Student: The target is a DUF2853 domain-containing protein from a Verrucomicrobiales bacterium: MSRLDDLMEQYISDLTEMGEPVDKKFLFAVVKACGPAIYRKDSSLVASSDPEELGRVKNNFLIGKLGLKDTEKVDAGLAEVAQKYSKPNKHRVVFYYLLARKFKKRAALMR

The starting binder is a nanobody, numbered sequentially along its chain: EVQLQASGGGLVQAGGSLRLSCAASGRTDDILRVAWFRQAPGKEREFVTAILWFVDVPSYTDSVKGRFTISRDNAKNTVYLEMNSLKPEDTAVYYCATKAHVYDSSLGRRVFYDYWGQGTQVTVSS

Structure prediction before any mutation:
């Protein structure tokens, strides 16, 4: 069985537990955006209580990839997703999926 | 709730080719992936290849890379396995299987289930 298949199941399980819609094509677009980092223990998870890590998510993903501006709305949305995704091990793919949905950036990742 | 029909097996000489088909019916929107497994006499069933249903992302076990190709035709709800450069070691019963994320009314939520088709025999003579 491929490692991607196992990860996809874990991502879907987390979203389902949170009562979130599971858009499989969009979820896979987020997988592609994260790249091979999803397979490494040190980079596959997000330490959402760490301000430096949240700053990197904001700058590299929200601003850099999704084209968002550095605003109070972005900061608030980042904090909301960090609170909503309350599991001790937070998959980067799921965290990014929730952010991209919150800021309505599905099309930006699907091109 | 997902039904799978595997077909296309047969007898071929070493170096030959076969194409297997796995046709899915029922709740095909619930399918996450389709996989091929094989079981040779006296051996355990082993993974061969898989493809994610909603995108065309394949994976292969090392012994078949470069020789086997998995693909899908969404219009026909069918997954194909093109087997080239066949070896006697590829002789086995081939099974297609799916993992689907299905609503379970007794649990009140979606959960993963595995579904298996009947096997198709592939025999590669030397």
């Amino acid at each position: 069985m491929s490692r991607l298949d196992d990860l996809m199941e874990q991502y879907i399980s987390d979203l389902t537990e949170m009562g979130e819609p599971v858009d499989k094509k969009f979820l896979f677009a987020v997988v592609k955006a994260c790249g091979p980092a999803i397979y490494r223990k040190d980079s596959s998870l997000v330490a959402s209580s760490d301000p430096e890590e949240l700053g990197r998510v904001k700058n590299n993903f929200l601003i850099g990839k999704l084209g968002l501006k550095d605003t109070e709305k972005v900061d608030a949305g980042l904090a909301e997703v960090a609170q909503k995704y309350s599991k001790p091990n937070k998959h980067r793919v799921v965290f990014y999926y929730l952010l991209a949905r919150k800021f309505k950036k599905r099309a930006a990742l699907m091109r | 709730e997902v039904q799978l029909q595997a077909s296309g097996g047969g007898l071929v000489q070493a170096g030959g080719s076969l194409r297997l088909s796995c046709a899915a019916s029922g709740r095909t929107d619930d399918i996450l992936r389709v996989a091929w497994f094989r079981q040779a006499p006296g051996k355990e069933r082993e993974f061969v290849t898989a493809i994610l249903w909603f995108v065309d992302v394949p994976s292969y076990t090392d012994s078949v890379k470069g020789r086997f190709t998995i693909s899908r035709d969404n219009a026909k709800n069918t997954v194909y396995l093109e087997m080239n450069s066949l070896k006697p070691e590829d002789t086995a019963v081939y099974y297609c299987a799916t993992k689907a994320h299905v609503y379970d009314s007794s649990l009140g939520r979606r959960v993963f289930y595995d579904y298996w088709g009947q096997g198709t025999q592939v025999t590669v003579s030397s």

Tutor: Every structure and binding outcome we discuss is predicted by computation, not measured.

Student: Does isoleucine in place of the binder's Phe54, in CDR2, weaken the predicted interaction?

Tutor: Yes, greatly. Phe54 rests against the target's Met8, Lys24 and Lys25, whereas the variant has no reliable pose. A short, branched side chain may be unable to cover that surface.

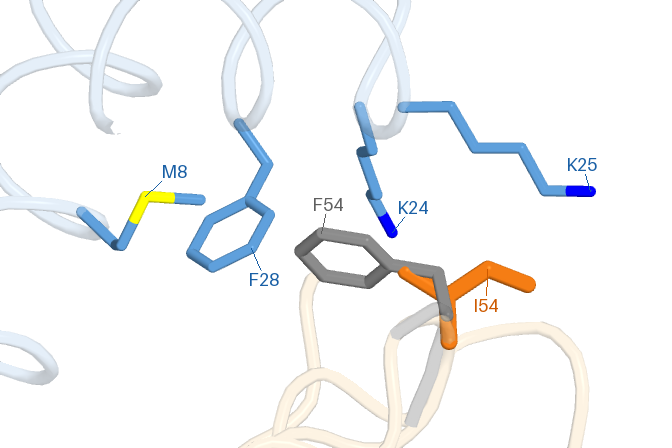
Isoleucine (orange) in place of Phe54 (gray), with target residues Met8, Lys24, Lys25 and Phe28 (blue). Only one of the repeated predictions is pictured each time, with dashes for its possible hydrogen bonds; some don't hold up in repeat predictions, and the text doesn't count them.

Student: Is predicted binding lower or higher with leucine in place of Phe54?

Tutor: Much lower, again without a trustworthy pose. Hydrophobicity alone seems insufficient here, so the starting design remains the reference.

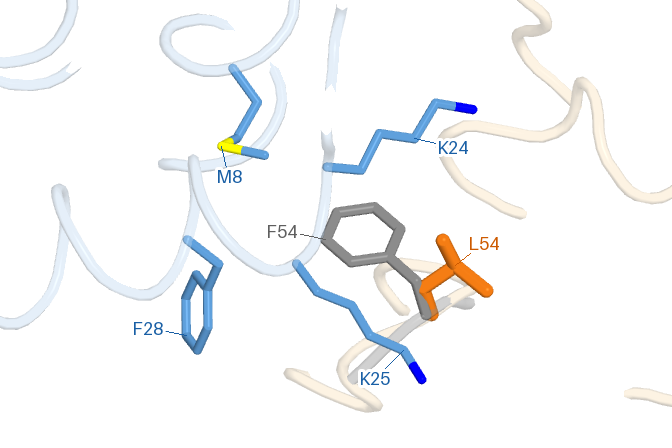
Leucine in place of Phe54, with the target's Met8, Lys24, Lys25 and Phe28.

Student: Is modelled binding enhanced by asparagine in place of His101, in CDR3?

Tutor: No, it is essentially unaltered. Histidine touches the target's Ile12 and Thr16, and asparagine keeps only Ile12. New contacts from the binder's Arg110 to Thr16 and Leu32 to Met8 and Glu9 may compensate. His101 stays.

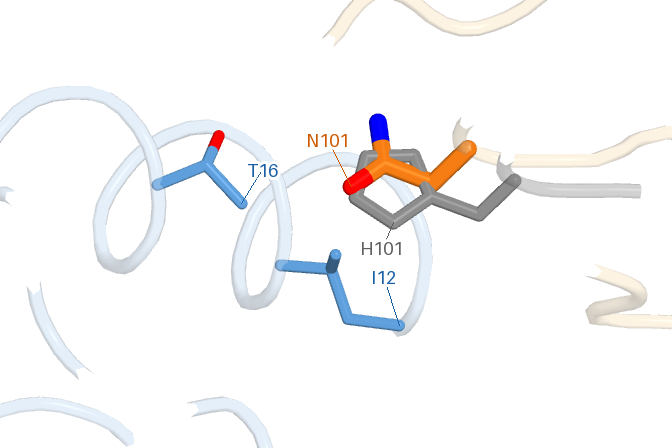
Asparagine in place of His101, with the target's Ile12 and Thr16.

Student: Is the interaction likely to be reinforced by serine in place of Lys99, in CDR3?

Tutor: No, it is predicted to be badly undermined, with no dependable pose. Lysine packs against the target's Glu9 and forms a salt bridge with it. Serine has neither the reach nor the charge.

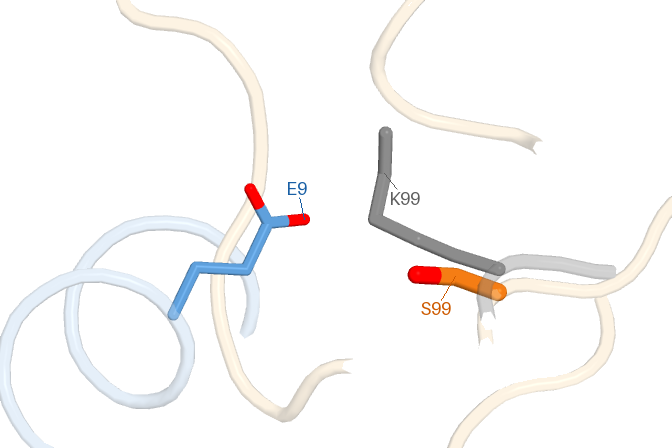
Serine in place of Lys99, laid onto the earlier pose, with the target's Glu9.

Student: How would you rate tryptophan in place of Phe112, in CDR3, for affinity?

Tutor: Positive, by prediction. Tryptophan keeps the packing against the target's Glu9 and Ile12 and adds a hydrogen bond to Ser13, plausibly through its ring NH. Elsewhere, the binder's Leu32 shifts from Ile12 to Met8, Arg110 reaches Thr16, and Leu52 leaves Phe28. This becomes the reference.

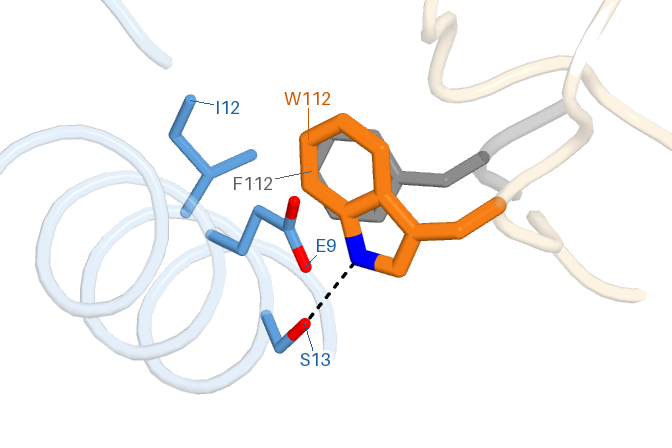
Tryptophan in place of Phe112, with the target's Glu9, Ile12 and Ser13.

Student: Does isoleucine in place of that Trp112 weaken the modelled interaction?

Tutor: Yes, sharply. Isoleucine still touches the target's Glu9 and Ile12 but cannot hydrogen-bond to Ser13. The binder's Asp29 and Ile31 also lose backbone hydrogen bonds to the target's Lys24, so the disturbance appears to spread. Trp112 stays.

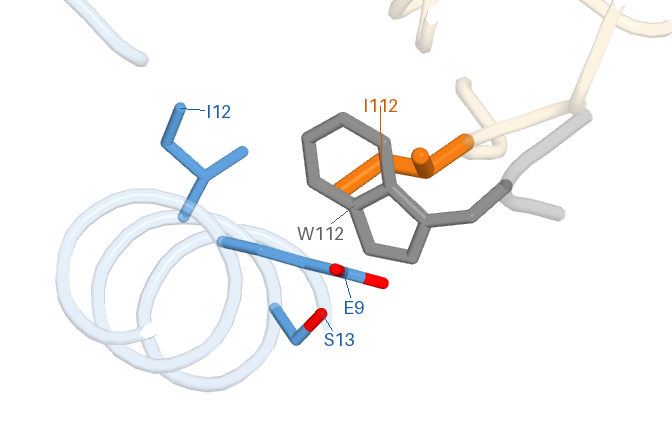
Isoleucine in place of Trp112, with the target's Glu9, Ile12 and Ser13.

Student: With proline in place of Phe54, is computed binding lower or higher?

Tutor: Far lower, and no convincing pose emerges. Proline removes the ring lying against the target's Met8, Lys24 and Lys25, and may also distort the loop.

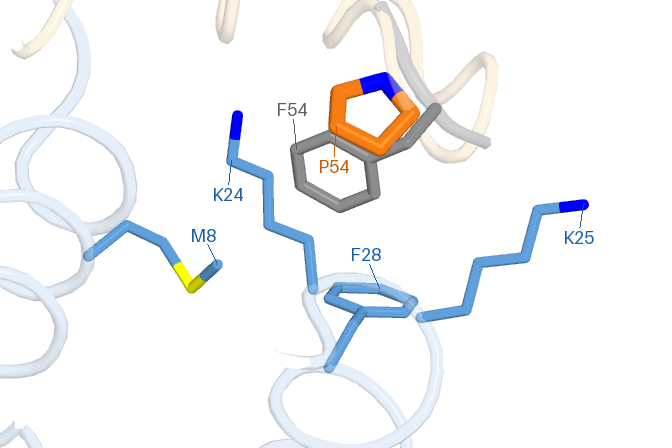
Proline in place of Phe54, laid onto the earlier pose, with the target's Met8, Lys24, Lys25 and Phe28.

Student: Does lysine in place of Leu32, in CDR1, enhance predicted binding?

Tutor: No, it diminishes it severely, leaving the pose uncertain. Leucine sits against the target's Met8, and a charge is probably costly beside that hydrophobic side chain.

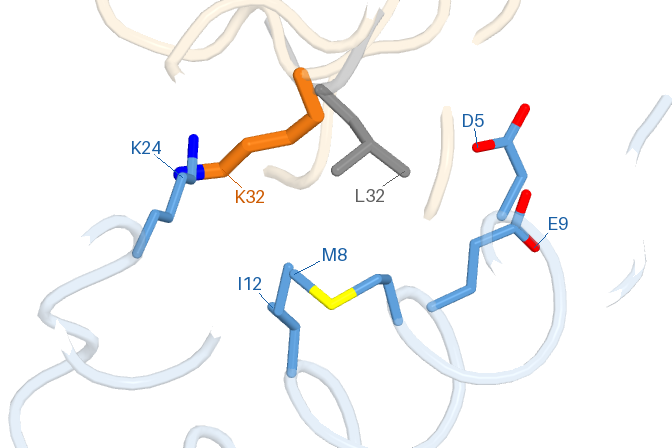
Lysine in place of Leu32, laid onto the earlier pose, with the target's Asp5, Met8, Glu9, Ile12 and Lys24.

Student: Is tryptophan in place of Val55, in CDR2, likely to reinforce the interaction?

Tutor: Yes, the prediction improves. Valine touches only the target's Phe28, while tryptophan spans Met8, Lys24 and Phe28 and hydrogen-bonds to the Lys24 backbone. It seems to take over Met8 from the binder's Leu32 and Phe54. The binder's Ile31 loses its hydrogen bond to Lys24, but Leu52 gains Leu4 and Asp5. This is the new reference.

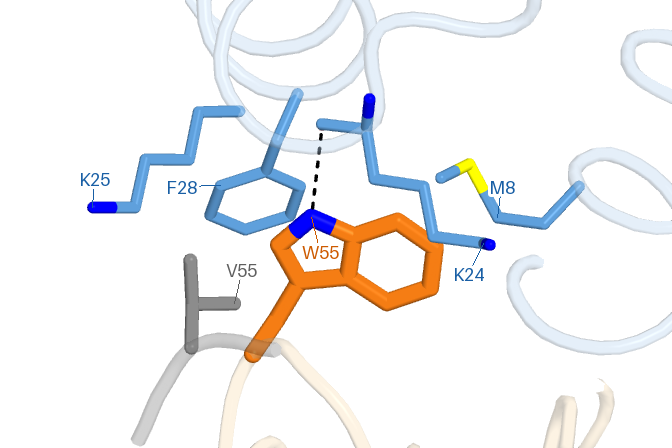
Tryptophan in place of Val55, with the target's Met8, Lys24, Lys25 and Phe28.

Student: Is aspartate in place of Phe54 positive, negative or null for predicted affinity?

Tutor: Null, most likely. Phenylalanine now touches only the target's Lys24, and aspartate keeps that contact while adding a salt bridge. The charge pair may offset the lost ring, or position 54 may matter less now that Trp55 covers Met8. Phe54 stays.

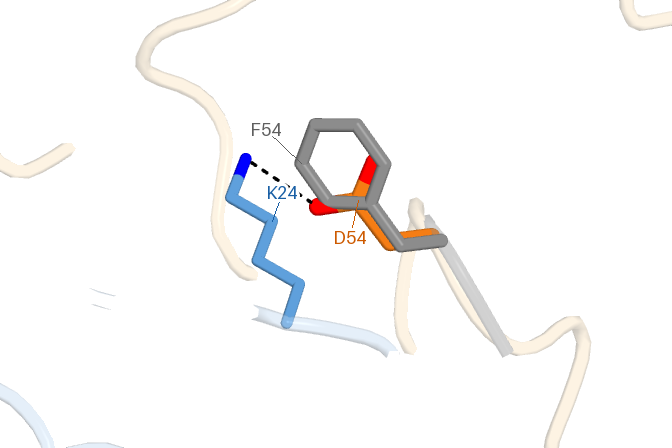
Aspartate in place of Phe54, with the target's Lys24.

Student: Does arginine in place of Leu52, in CDR2, weaken the computed interaction?

Tutor: Yes, drastically, and no credible pose remains. Leucine fits against the target's Leu4 and Asp5. Arginine could in principle pair with Asp5, but may be too long and polar for this spot.

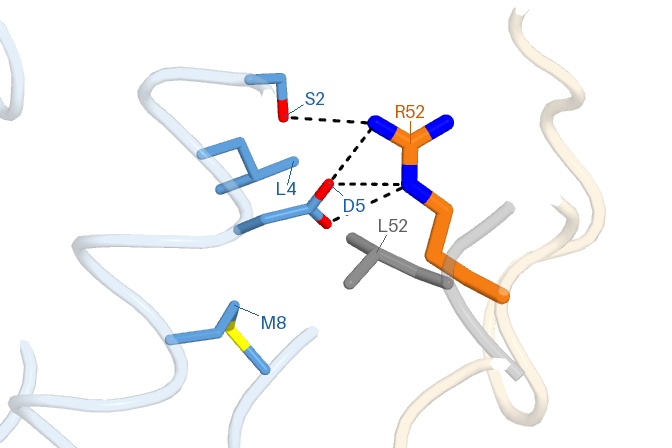
Arginine in place of Leu52, with the target's Ser2, Leu4, Asp5 and Met8.

Student: Is predicted binding lower or higher with methionine in place of Arg33, in CDR1?

Tutor: Much lower, with the pose unresolved. Arginine contacts the target's Met1 and forms a salt bridge with Asp5. Methionine probably leaves that carboxylate without a polar partner.

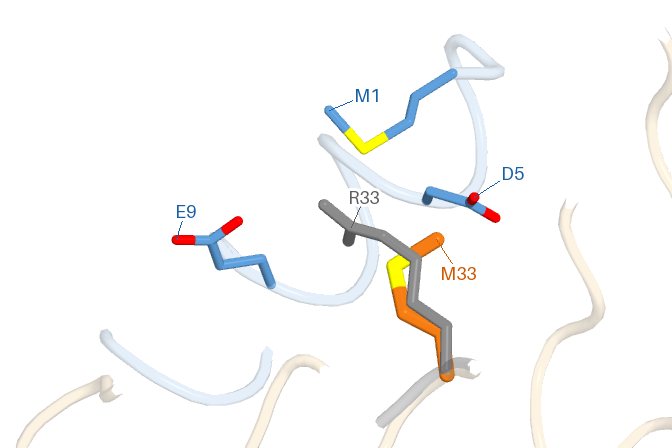
Methionine in place of Arg33, laid onto the earlier pose, with the target's Met1, Asp5 and Glu9.

Student: Is modelled binding enhanced by tyrosine in place of Asp114, in CDR3?

Tutor: No, it is about the same. Aspartate makes no consistent contact, and tyrosine only grazes the target's Met1. The reference is unchanged.

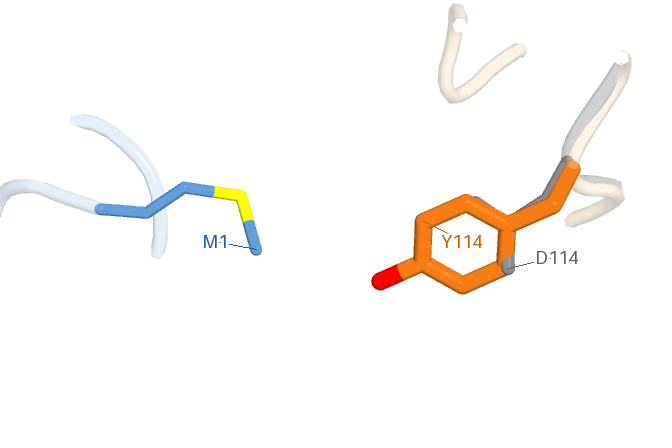
Tyrosine in place of Asp114, with the target's Met1.

Student: Would glutamate in place of Asp29, in CDR1, reinforce the interaction?

Tutor: No, it is predicted to leave it as is. Both residues merely brush the target's Lys24, so the extra length seems to buy nothing. Asp29 stays.

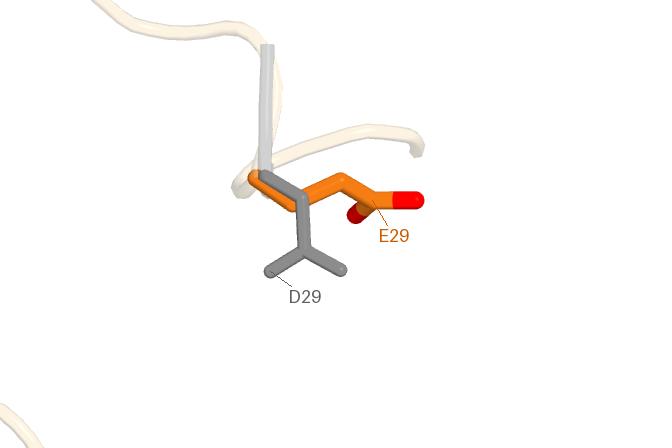
Glutamate in place of Asp29, with no target residue close enough to be drawn.

Student: How does tryptophan in place of Phe54 rate for predicted affinity?

Tutor: Null, most likely. Either ring lies against the target's Lys24. The binder's framework residue Phe37 picks up a contact with Met1, without evident benefit, and we keep Phe54.

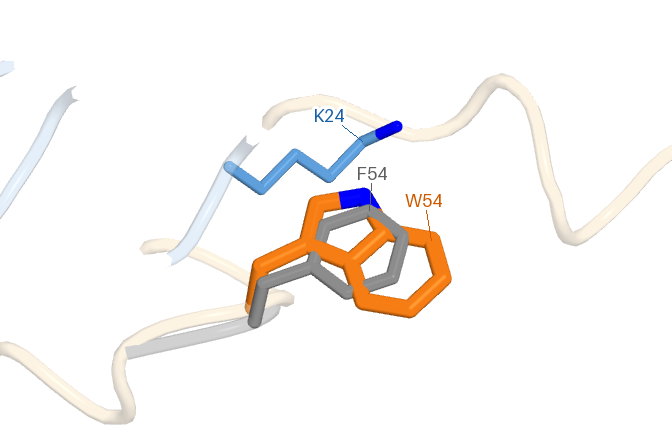
Tryptophan in place of Phe54, with the target's Lys24.

Student: Does asparagine in place of Arg33 weaken the modelled interaction?

Tutor: No, it tightens. Asparagine replaces the Met1 contact and the Asp5 salt bridge with a hydrogen bond to the target's Asp5. The binder's Phe54 regains Lys25, while Lys99 loses its salt bridge to Glu9. These contacts don't readily explain the gain, though comparison with methionine suggests that Asp5 needs a polar partner, not necessarily a charged one. This becomes the reference.

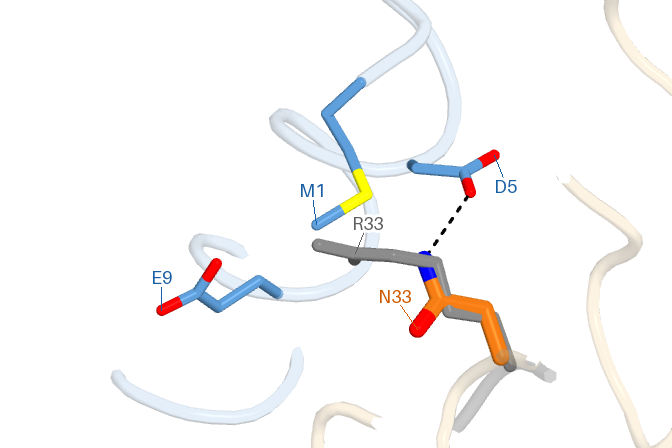
Asparagine in place of Arg33, with the target's Met1, Asp5 and Glu9.

Student: Is computed binding lower or higher with phenylalanine in place of His101?

Tutor: Lower, even though phenylalanine keeps the contact with the target's Thr16 and adds Ile12. Since asparagine is tolerated in an earlier step, this position may prefer a polar side chain.

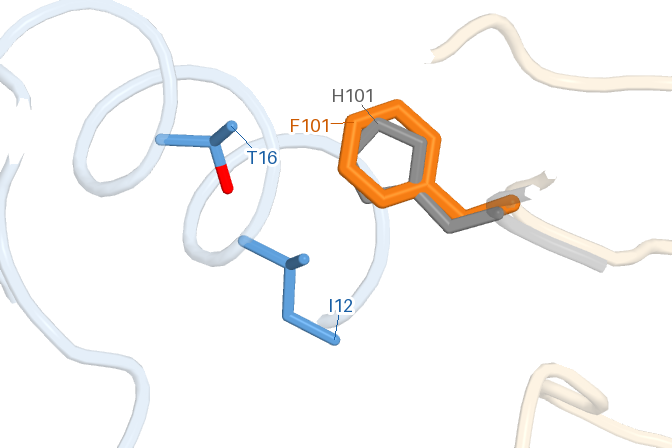
Phenylalanine in place of His101, with the target's Ile12 and Thr16.

Student: Which design is best overall?

Tutor: The one with three substitutions, giving Asn33, Trp55 and Trp112. It is predicted to bind far better than the start, with a confidently modelled interface: EVQLQASGGGLVQAGGSLRLSCAASGRTDDILNVAWFRQAPGKEREFVTAILWFWDVPSYTDSVKGRFTISRDNAKNTVYLEMNSLKPEDTAVYYCATKAHVYDSSLGRRVWYDYWGQGTQVTVSS

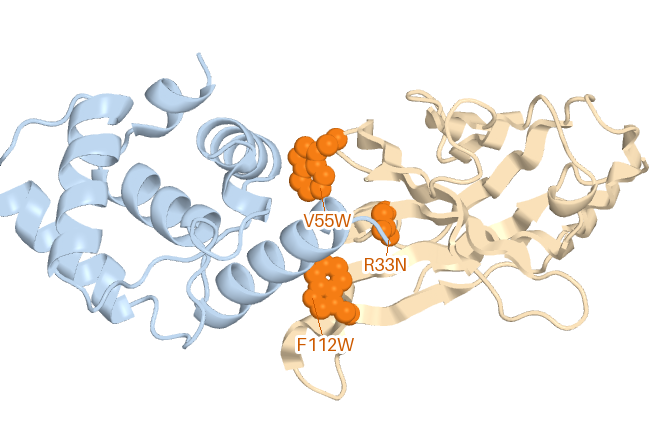
The final complex, with the target pale blue, the binder pale orange and the side chains that differ from the start as orange spheres.

Student: What does this target want from a binder?

Tutor: The predictions favor large rings that both pack and hydrogen-bond to its helices: Trp55 against the target's Met8, Lys24 and Phe28, and Trp112 against Glu9, Ile12 and Ser13. They also favor a polar partner for Asp5, with Asn33 the best tried. Leu32, Leu52 and Lys99 are worth keeping, although Lys99 ends up packing against Met1 and Glu9 without a salt bridge.

They argue against positive charges at binder positions 32 and 52, methionine at 33, serine at 99, phenylalanine at 101 and isoleucine at 112. Position 54 accepts phenylalanine, tryptophan or aspartate alongside Trp55, while isoleucine, leucine and proline, tried only without Trp55, fare very poorly. The substitutions at peripheral positions 29 and 114 make little predicted difference.